# Swap by swap: a minibinder for a bacterial HAD hydrolase-like protein

The target is a bacterial HAD hydrolase-like protein: MPYPPAVLFDLDGTLTDPMEGITKSVQIALRRQGIEVADRRTLCPFIGPPLFESFQRFFSLDDERAARAVEDYRAYFSVTGIFENKVYPGIPGLLQRLHDGGTFTAVATLKPAVFARRIVEHFGLLPFLDRVAGSELDGRHTTKGEIVRLALDGLSPAMREGAVMVGDRENDIRGGKENGLHTVGVLFGYGSEAELRAAGADGLAGDAASLEALLRAFPPRREGAAPDTRRGGGEPVINEDGIADGME

The starting binder: DEELERILERLYEIMQELSRGMFRARRRRDESGGEEAEAFQRIAEELQRRFMAAFQLIQRVAAAL

Predicted structure:
Amino acid sequence: MPYPPAVLFDLDGTLTDPMEGITKSVQIALRRQGIEVADRRTLCPFIGPPLFESFQRFFSLDDERAARAVEDYRAYFSVTGIFENKVYPGIPGLLQRLHDGGTFTAVATLKPAVFARRIVEHFGLLPFLDRVAGSELDGRHTTKGEIVRLALDGLSPAMREGAVMVGDRENDIRGGKENGLHTVGVLFGYGSEAELRAAGADGLAGDAASLEALLRAFPPRREGAAPDTRRGGGEPVINEDGIADGME
Amino acid sequence: DEELERILERLYEIMQELSRGMFRARRRRDESGGEEAEAFQRIAEELQRRFMAAFQLIQRVAAAL
């Protein structure tokens, strides 16, 4: 079975396990807010959602305190935490086979594009990725659906119709569906099987081998859910650095 | 203490479920209008309160280990 014409991957919890670096960075930021964390596992809810909103919604920080928390987070994350990370087993080989087999491969992440690119470069994944789409550092006006749309920009209608979104959280599934993509949930990340099924994932994979098998089962076909690229204002220029400011 | 470790893991699972529910409730609020949006907002606020209670309890249990 051939691979899909395009596959988009979430980064955190899908290609890489960022638990150590993210939770340490959050712990440091919270300490500066006077909030002590004895068990960093309690900070795993920060893995996936936008950072600024997470500080506000989980800890009721106002705009000023949340902005400062983000700054403190990034002081550690940008230097040290970014590389306290791991690639999930089988991911490098999967990406290589997809890319060498002619699949357009991209990252579609809520993580700032500048950090996402550094991570995939650090782990040697970048040669097998045609695009890295992520948020801006300020994090404003960014949903998973918007990131997926950005990652697809400039692709032919046929490629879009056959494209697959792969992620570990319900927002990955919803963001893929909003753009008319097939959707696969992975079970080794930070989402639950229940949330992925409830979001309507077309398949679920427990490891990289199972994921590859599912991807070969989604032949490049025109489904009725092709993204409509004509709806957006000012289309972003496709580039390796992520989302252009103001493009939604 | 193995019993405390098991309790901690269960509390962690509960906290994660509350976090996921809170996120879904906020999404449903944003996709809704009027009274339905207000209902999802109230659900999200209750889940956030329960999340914080679980979070704080986990910190106390973890510090005792």
């Amino acid at each position: 079975m051939p691979y899909p014409p395009a596959v988009l991957f979430d980064l955190d919890g899908t290609l890489t396990d960022p638990m150590e670096g993210i939770t340490k960075s959050v712990q440091i930021a919270l300490r500066r807010q006077g909030i002590e964390v004895a068990d960093r596992r309690t900070l795993c809810p920060f893995i996936g959602p936008p950072l600024f909103e997470s500080f506000q919604r989980f800890f009721s920080l106002d705009d000023e305190r949340a902005a400062r928390a983000v700054e403190d987070y990034r002081a550690y994350f940008s230097v040290t935490g970014i590389f306290e990370n791991k690639v999930y087993p089988g991911i490098p080989g999967l990406l290589q086979r997809l890319h060498d087999g002619g699949t357009f491969t991209a990252v579609a992440t809520l993580k700032p594009a500048v950090f996402a690119r550094r991570i995939v470069e650090h782990f040697g994944l970048l040669p097998f990725l045609d695009r890295v789409a992520g948020s801006e550092l300020d994090g404003r006006h960014t949903t998973k659906g918007e990131i997926v749309r950005l990652a697809l920009d400039g692709l032919s209608p046929a490629m879009r119709e056959g494209a697959v979104m792969v992620g570990d959280r319900e927002n990955d599934i919803r963001g893929g569906k909003e753009n008319g993509l097939h959707t696969v949930g992975v079970l080794f990340g930070y989402g639950s099987e229940a949330e992925l099924r409830a979001a309507g994932a077309d398949g679920l994979a427990g490891d990289a081998a199972s994921l590859e098998a599912l991807l070969r089962a989604f032949p490049p076909r025109r489904e009725g859910a092709a993204p409509d690229t004509r709806r957006g204002g000012g289309e972003p220029v496709i580039n390796e650095d992520g989302i252009a400011d103001g493009m939604e | 203490d193995e019993e405390l470790e098991r309790i901690l893991e269960r509390l962690y699972e509960i906290m994660q479920e509350l976090s996921r529910g809170m996120f879904r409730a906020r999404r449903r609020r944003d996709e809704s209008g009027g009274e339905e949006a207000e209902a999802f907002q109230r659900i999200a606020e209750e889940l956030q309160r329960r999340f914080m209670a679980a979070f704080q309890l986990i910190q106390r249990v973890a510090a005792a280990l």

All structures here are predicted by computer, and each outcome is calculated from the modelled interface rather than measured.

## The contacts of helix 2

Problem: What does R24S + M52L do to the starting binder?

Solution: It gives a predicted loss. Binder R24, on helix 1, originally rests against target E170, and binder M52, on helix 2, against target F59. The mutant cannot be placed reliably on the target, and neither swap can be blamed alone. The start remains the running best.

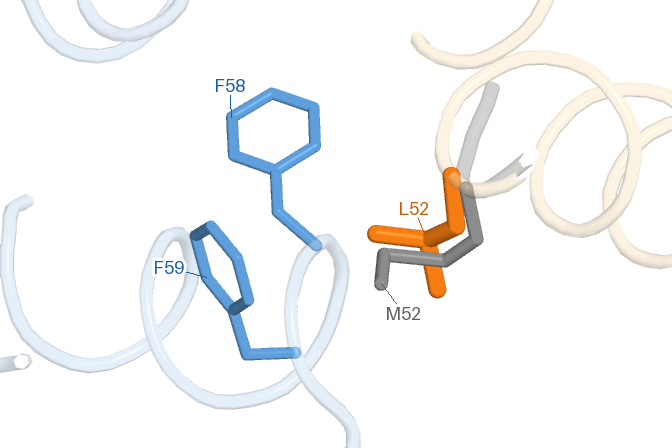
M52L overlaid on the earlier pose, with the old side chain gray, the new one orange and target F58 and F59 blue. Here and below, any dashes link polar atoms that lie close in one sampled model; the discussion ignores those that don't recur across predictions.

Problem: How does F55L fare on its own?

Solution: It is expected to hurt and is dropped. Binder F55, on helix 2, lies against target V37, T42 and F59. The mutant's pose is uncertain, but leucine may be too small to cover this largely nonpolar patch.

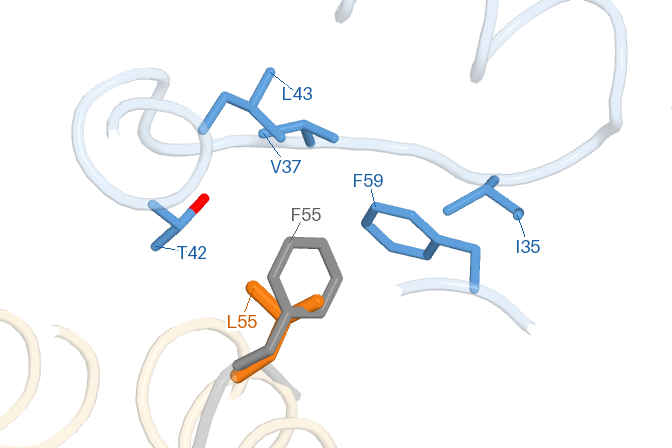
F55L overlaid on the earlier pose, near target V37, T42 and F59.

Problem: What about L8V + Q59V?

Solution: The predicted effect is negative, so the start stands. Binder L8, on helix 1, only grazes target D39 and R41. Binder Q59, on helix 2, hydrogen-bonds to target T42 and the backbone of A38 and D39. A valine side chain cannot make those bonds, although with two swaps and no dependable pose the cause stays open.

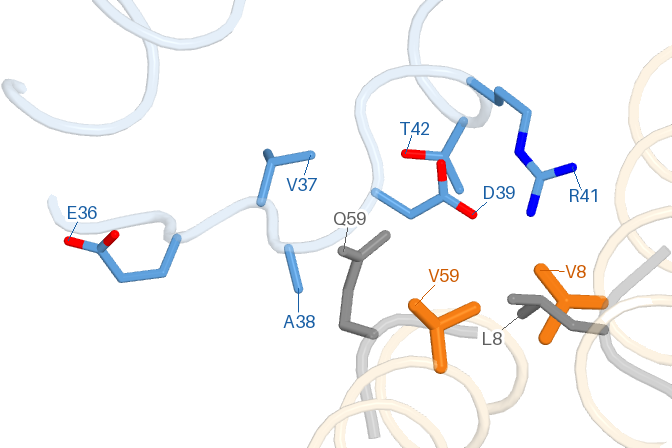
L8V + Q59V overlaid on the earlier pose, near target A38, D39, R41 and T42.

Problem: How does Q48F + I58L, both on helix 2, compare?

Solution: This mutant is expected to be a weaker binder and is set aside. Binder Q48 hydrogen-bonds to the backbone of target F58, and binder I58 touches target T42. Phenylalanine would give up that bond, but no trustworthy pose emerges to show which swap matters.

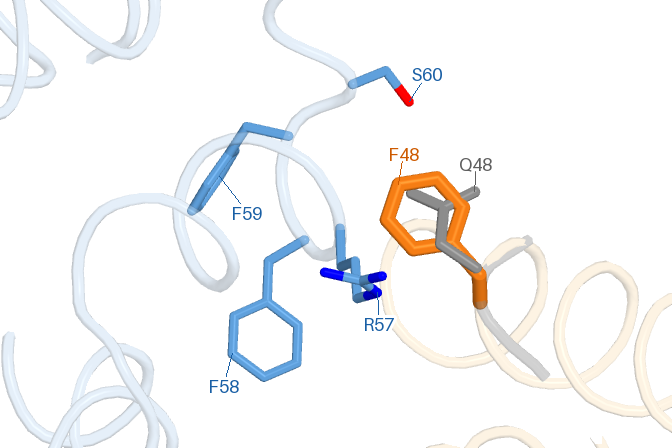
Q48F overlaid on the earlier pose, near target R57 through S60.

Problem: What follows from L8V + F55Q?

Solution: A predicted loss leaves the start in place. The binding position is again unresolved. Polar glutamine probably suits target V37 and F59 less well than an aromatic ring does, consistent with F55L, though L8V may contribute.

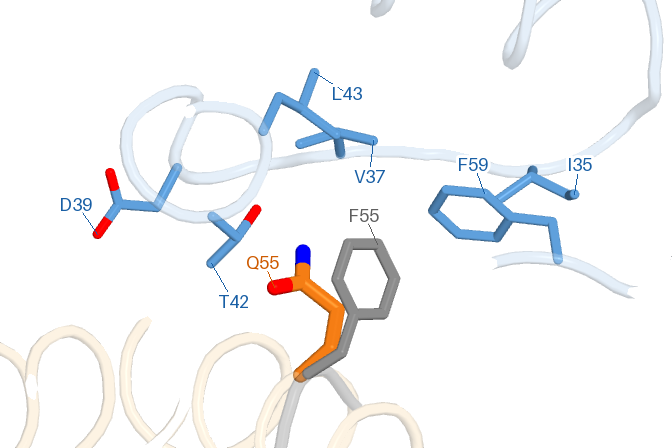
F55Q overlaid on the earlier pose, near target V37, T42 and F59.

Problem: What does Y12I + Q59N do?

Solution: It brings a large predicted gain and becomes the running best. On helix 1, binder I12 meets target R41 as tyrosine did, with less bulk. Binder N59 hydrogen-bonds to the backbone of target E36 and A38, whereas the longer glutamine reached A38, D39 and T42. Binder M15 also loses contact with target P45. Either swap could improve the fit, and the contacts do not explain the size of the gain.

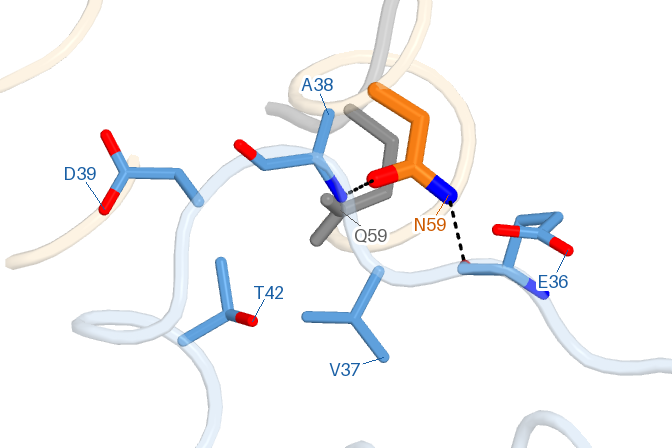
Q59N beside target E36, A38, D39 and T42.

## Along helix 1

Problem: How does Q16M + R26Y affect the new running best?

Solution: It is expected to help, and both swaps carry forward. Binder Q16 only brushed target C44, while M16 settles against C44 and P45. Binder Y26 keeps the contact with target R57 without placing a positive charge beside it. Binder F23 also gains contact with target R57, and binder F51 with target P45. Better nonpolar packing and less repulsion are both plausible causes.

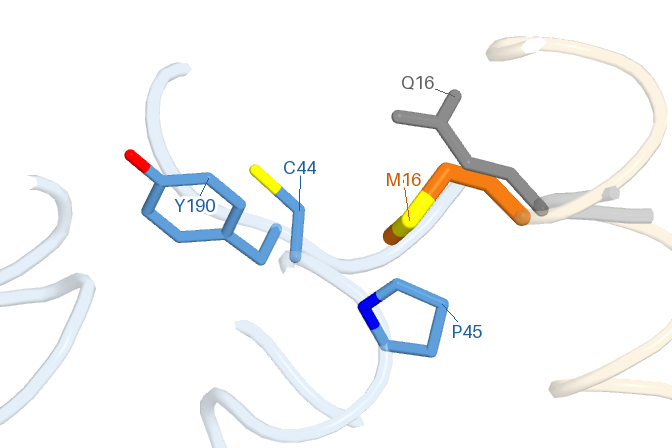
Q16M beside target C44, P45 and Y190.

Problem: What happens when R24E reverses a charge?

Solution: The prediction is essentially unchanged, so R24 stays. In the running best, binder R24 has no consistent partner. E24 sits near the similarly charged target E170, and binder R27 loses its salt bridge to that residue. These charges seem to matter little.

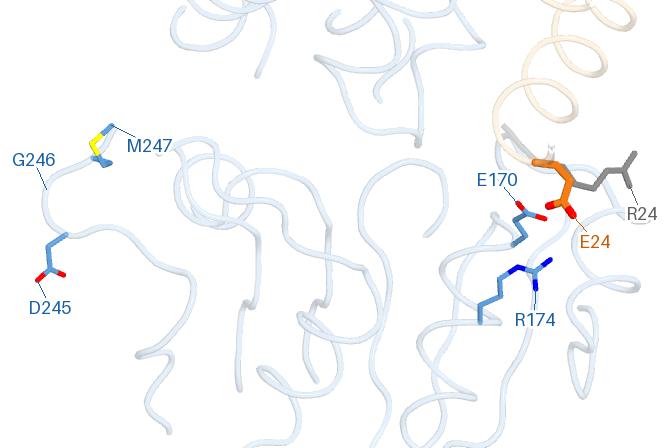
R24E near target E170 and R174.

Problem: How does F23L + Q48E fare?

Solution: The predicted effect is strongly negative, and the pair is dropped. Binder F23 lies against target P49, R57 and F58, while binder Q48 hydrogen-bonds to target S60 and the F58 backbone. The mutant has no reliable placement. Losing the ring could cost packing, and glutamate lacks glutamine's hydrogen-bond donor, but the two effects cannot be separated.

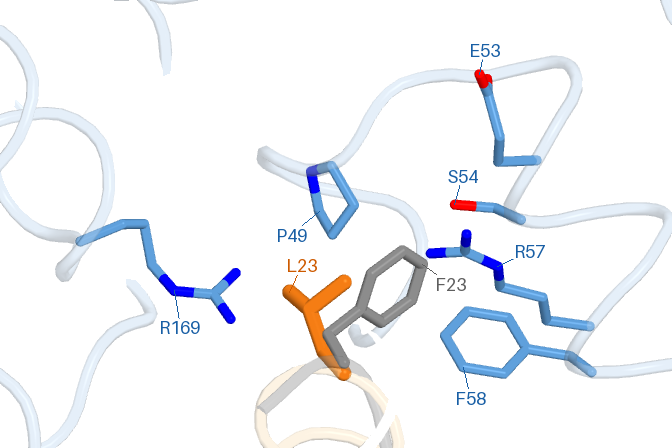
F23L overlaid on the earlier pose, near target P49, R57 and F58.

Problem: What about R20D + A62G?

Solution: The predicted effect is neutral, and neither swap is kept. Binder R20 forms a salt bridge with target E195 and bonds to the Y190 backbone, but sits near positive R169. D20 reverses the arrangement, pairing with target R169 while approaching negative E195, so the changes may cancel. On helix 2, binder G62 retains only a trace of alanine's contact with target A38.

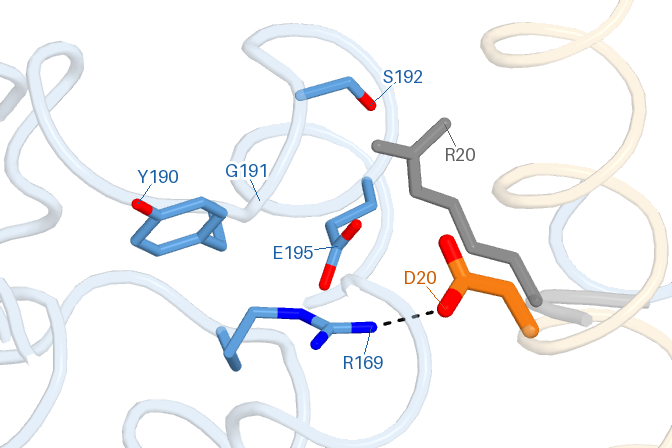
R20D among target R169, Y190 and E195.

Problem: What does M22E + R24Q do?

Solution: It is expected to hurt, so the running best holds. Binder M22 touches target R57 and F58, but E22 keeps only R57. Binder Q24 skims target E170 and E195, and binder F23 leaves target P49, R57 and F58 for E170. Disrupted packing around target F58 is a likely cause, though neither swap is tested alone.

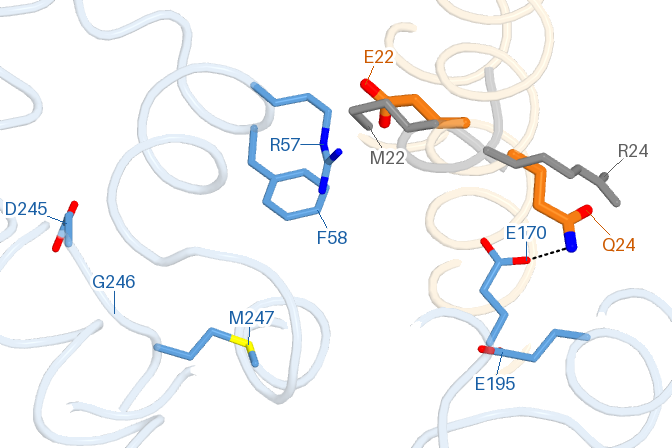
M22E + R24Q with target R57, F58, E170 and E195.

Problem: How does M15Q compare?

Solution: No real change is predicted, and M15 stays. Both binder side chains touch target T42, and glutamine adds a hydrogen bond to it. That bond may only repay the cost of taking a polar group out of water.

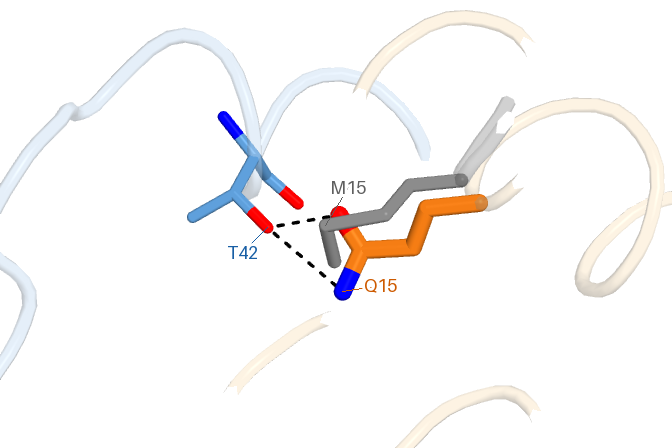
M15Q beside target T42.

## Both helices, around target E36 to P45

Problem: What is the effect of R24E + N59Q?

Solution: Predicted binding stays about level, and the running best is retained. Binder E24 pairs with target R174 but lies near E170, which loses its salt bridge to binder R27. Binder Q59 trades asparagine's bond to target E36 for bonds to D39 and T42. Since R24E alone is neutral, either amide seems acceptable at position 59, which indirectly points to Y12I as the source of the earlier large gain.

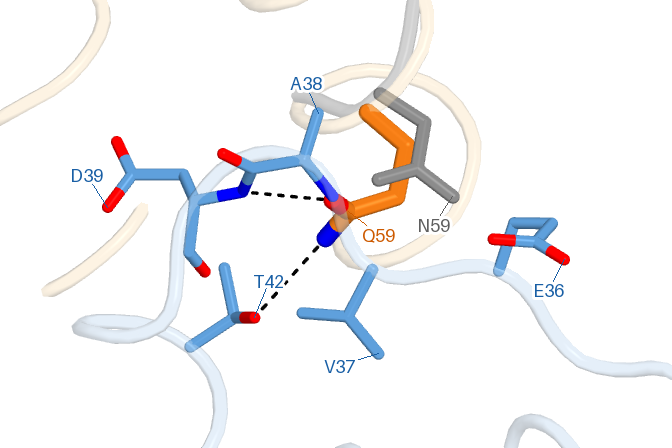
N59Q beside target E36, A38, D39 and T42.

Problem: What does I58A do on helix 2?

Solution: This mutant is expected to be a stronger binder and becomes the running best. Binder A58 hardly reaches target T42, which isoleucine pressed against. However, binder L8 now meets target D39, binder I12 reaches target T42, and binder Q48 shifts its backbone partner from target F58 to R57. The smaller side chain may let the helices settle more comfortably.

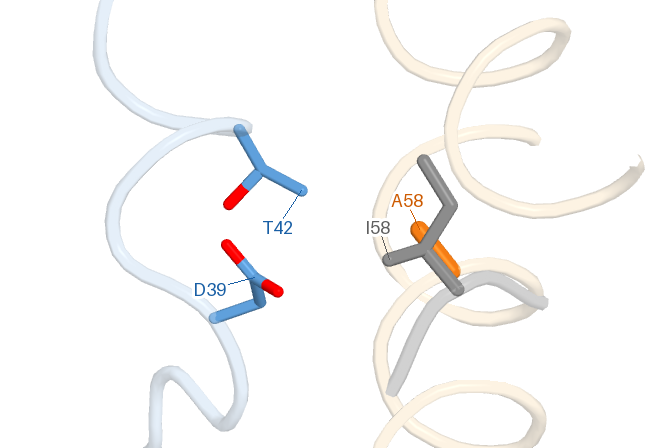
I58A near target D39 and T42.

Problem: How does L8Y + Y26W fare?

Solution: The result is a predicted loss, and both swaps are discarded. Binder Y8 adds a hydrogen bond to target D39 and contact with R41, while binder W26 stays against target R57. Binder E9 gains a salt bridge to target R41. Meanwhile, binder Q48 returns from target R57 to F58, and binder A62 parts from target A38. The larger rings may disturb the overall fit despite the added contacts.

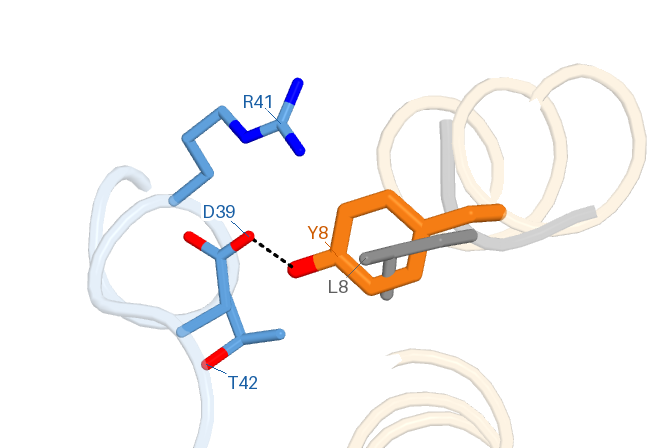
L8Y beside target D39, R41 and T42.

Problem: What about I12L + S19A, both on helix 1?

Solution: The pair is expected to make little difference and is not kept. Binder L12 still touches target R41 and T42, and binder A19 still touches target P45 and F58, although binder L8 loses target D39. Side chains of similar size apparently serve equally well.

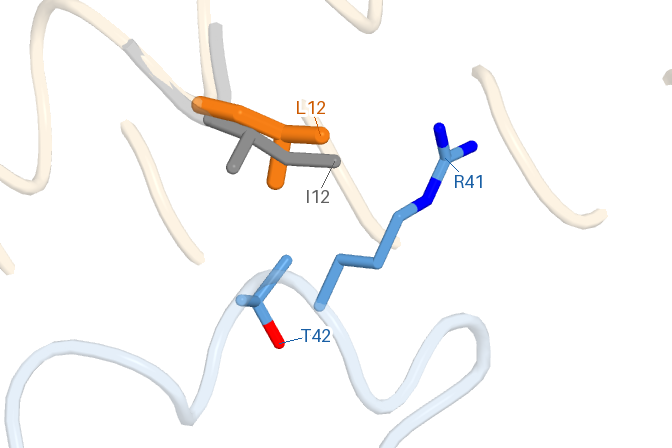
I12L beside target R41 and T42.

Problem: What does L8K + F51K do?

Solution: It causes a large predicted loss and is rejected. Binder K8 forms a salt bridge with target D39 but approaches positive R41. On helix 2, binder F51 covered target P45, F58 and F59, whereas K51 keeps only F58, adding a bond to its backbone. Binder S19, F55 and N59 also lose contacts. Putting a charge into this nonpolar patch is probably costly, though K8 may share the blame.

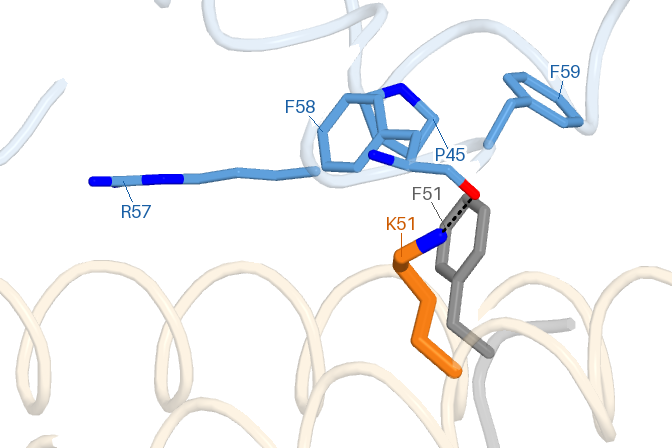
F51K among target P45, R57, F58 and F59.

## The whole interface

The best design carries Y12I + Q16M + R26Y + I58A + Q59N and is expected to be a much stronger binder than the start: DEELERILERLIEIMMELSRGMFRAYRRRDESGGEEAEAFQRIAEELQRRFMAAFQLANRVAAAL

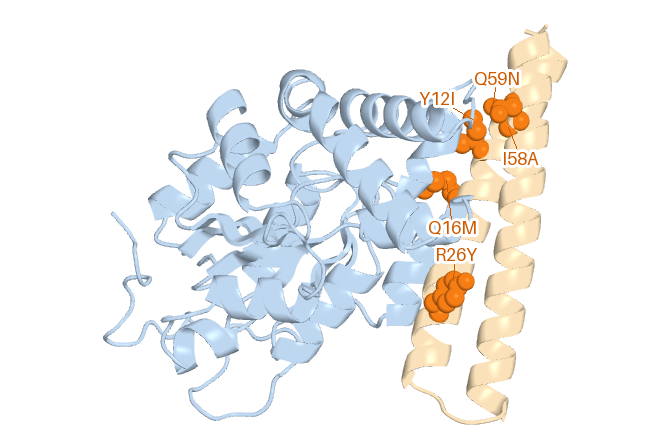
The final complex, with the target pale blue, the binder pale orange and the side chains that differ from the start as orange spheres.

The predictions favor a nonpolar binder face over target V37, P45, F58 and F59, built around aromatic F23, F51 and F55 and flanked by M16, M22 and M52. The evidence is most direct for F55, since the others change only in paired swaps.

Around that core, they favor glutamine at binder position 48 and either amide at 59 to bond with the target's backbone. Isoleucine or leucine suits binder position 12, small side chains suit 19 and 58, and neutral tyrosine at 26 fits beside target R57. Binder positions 20 and 24 tolerate charge reversal, and 15 accepts glutamine.

The mutants to avoid, by these predictions, are those that remove the core's aromatic rings, put charges at binder positions 22 or 51, or enlarge 8 and 26 together. An added hydrogen bond or salt bridge is not expected to help if the surrounding packing suffers.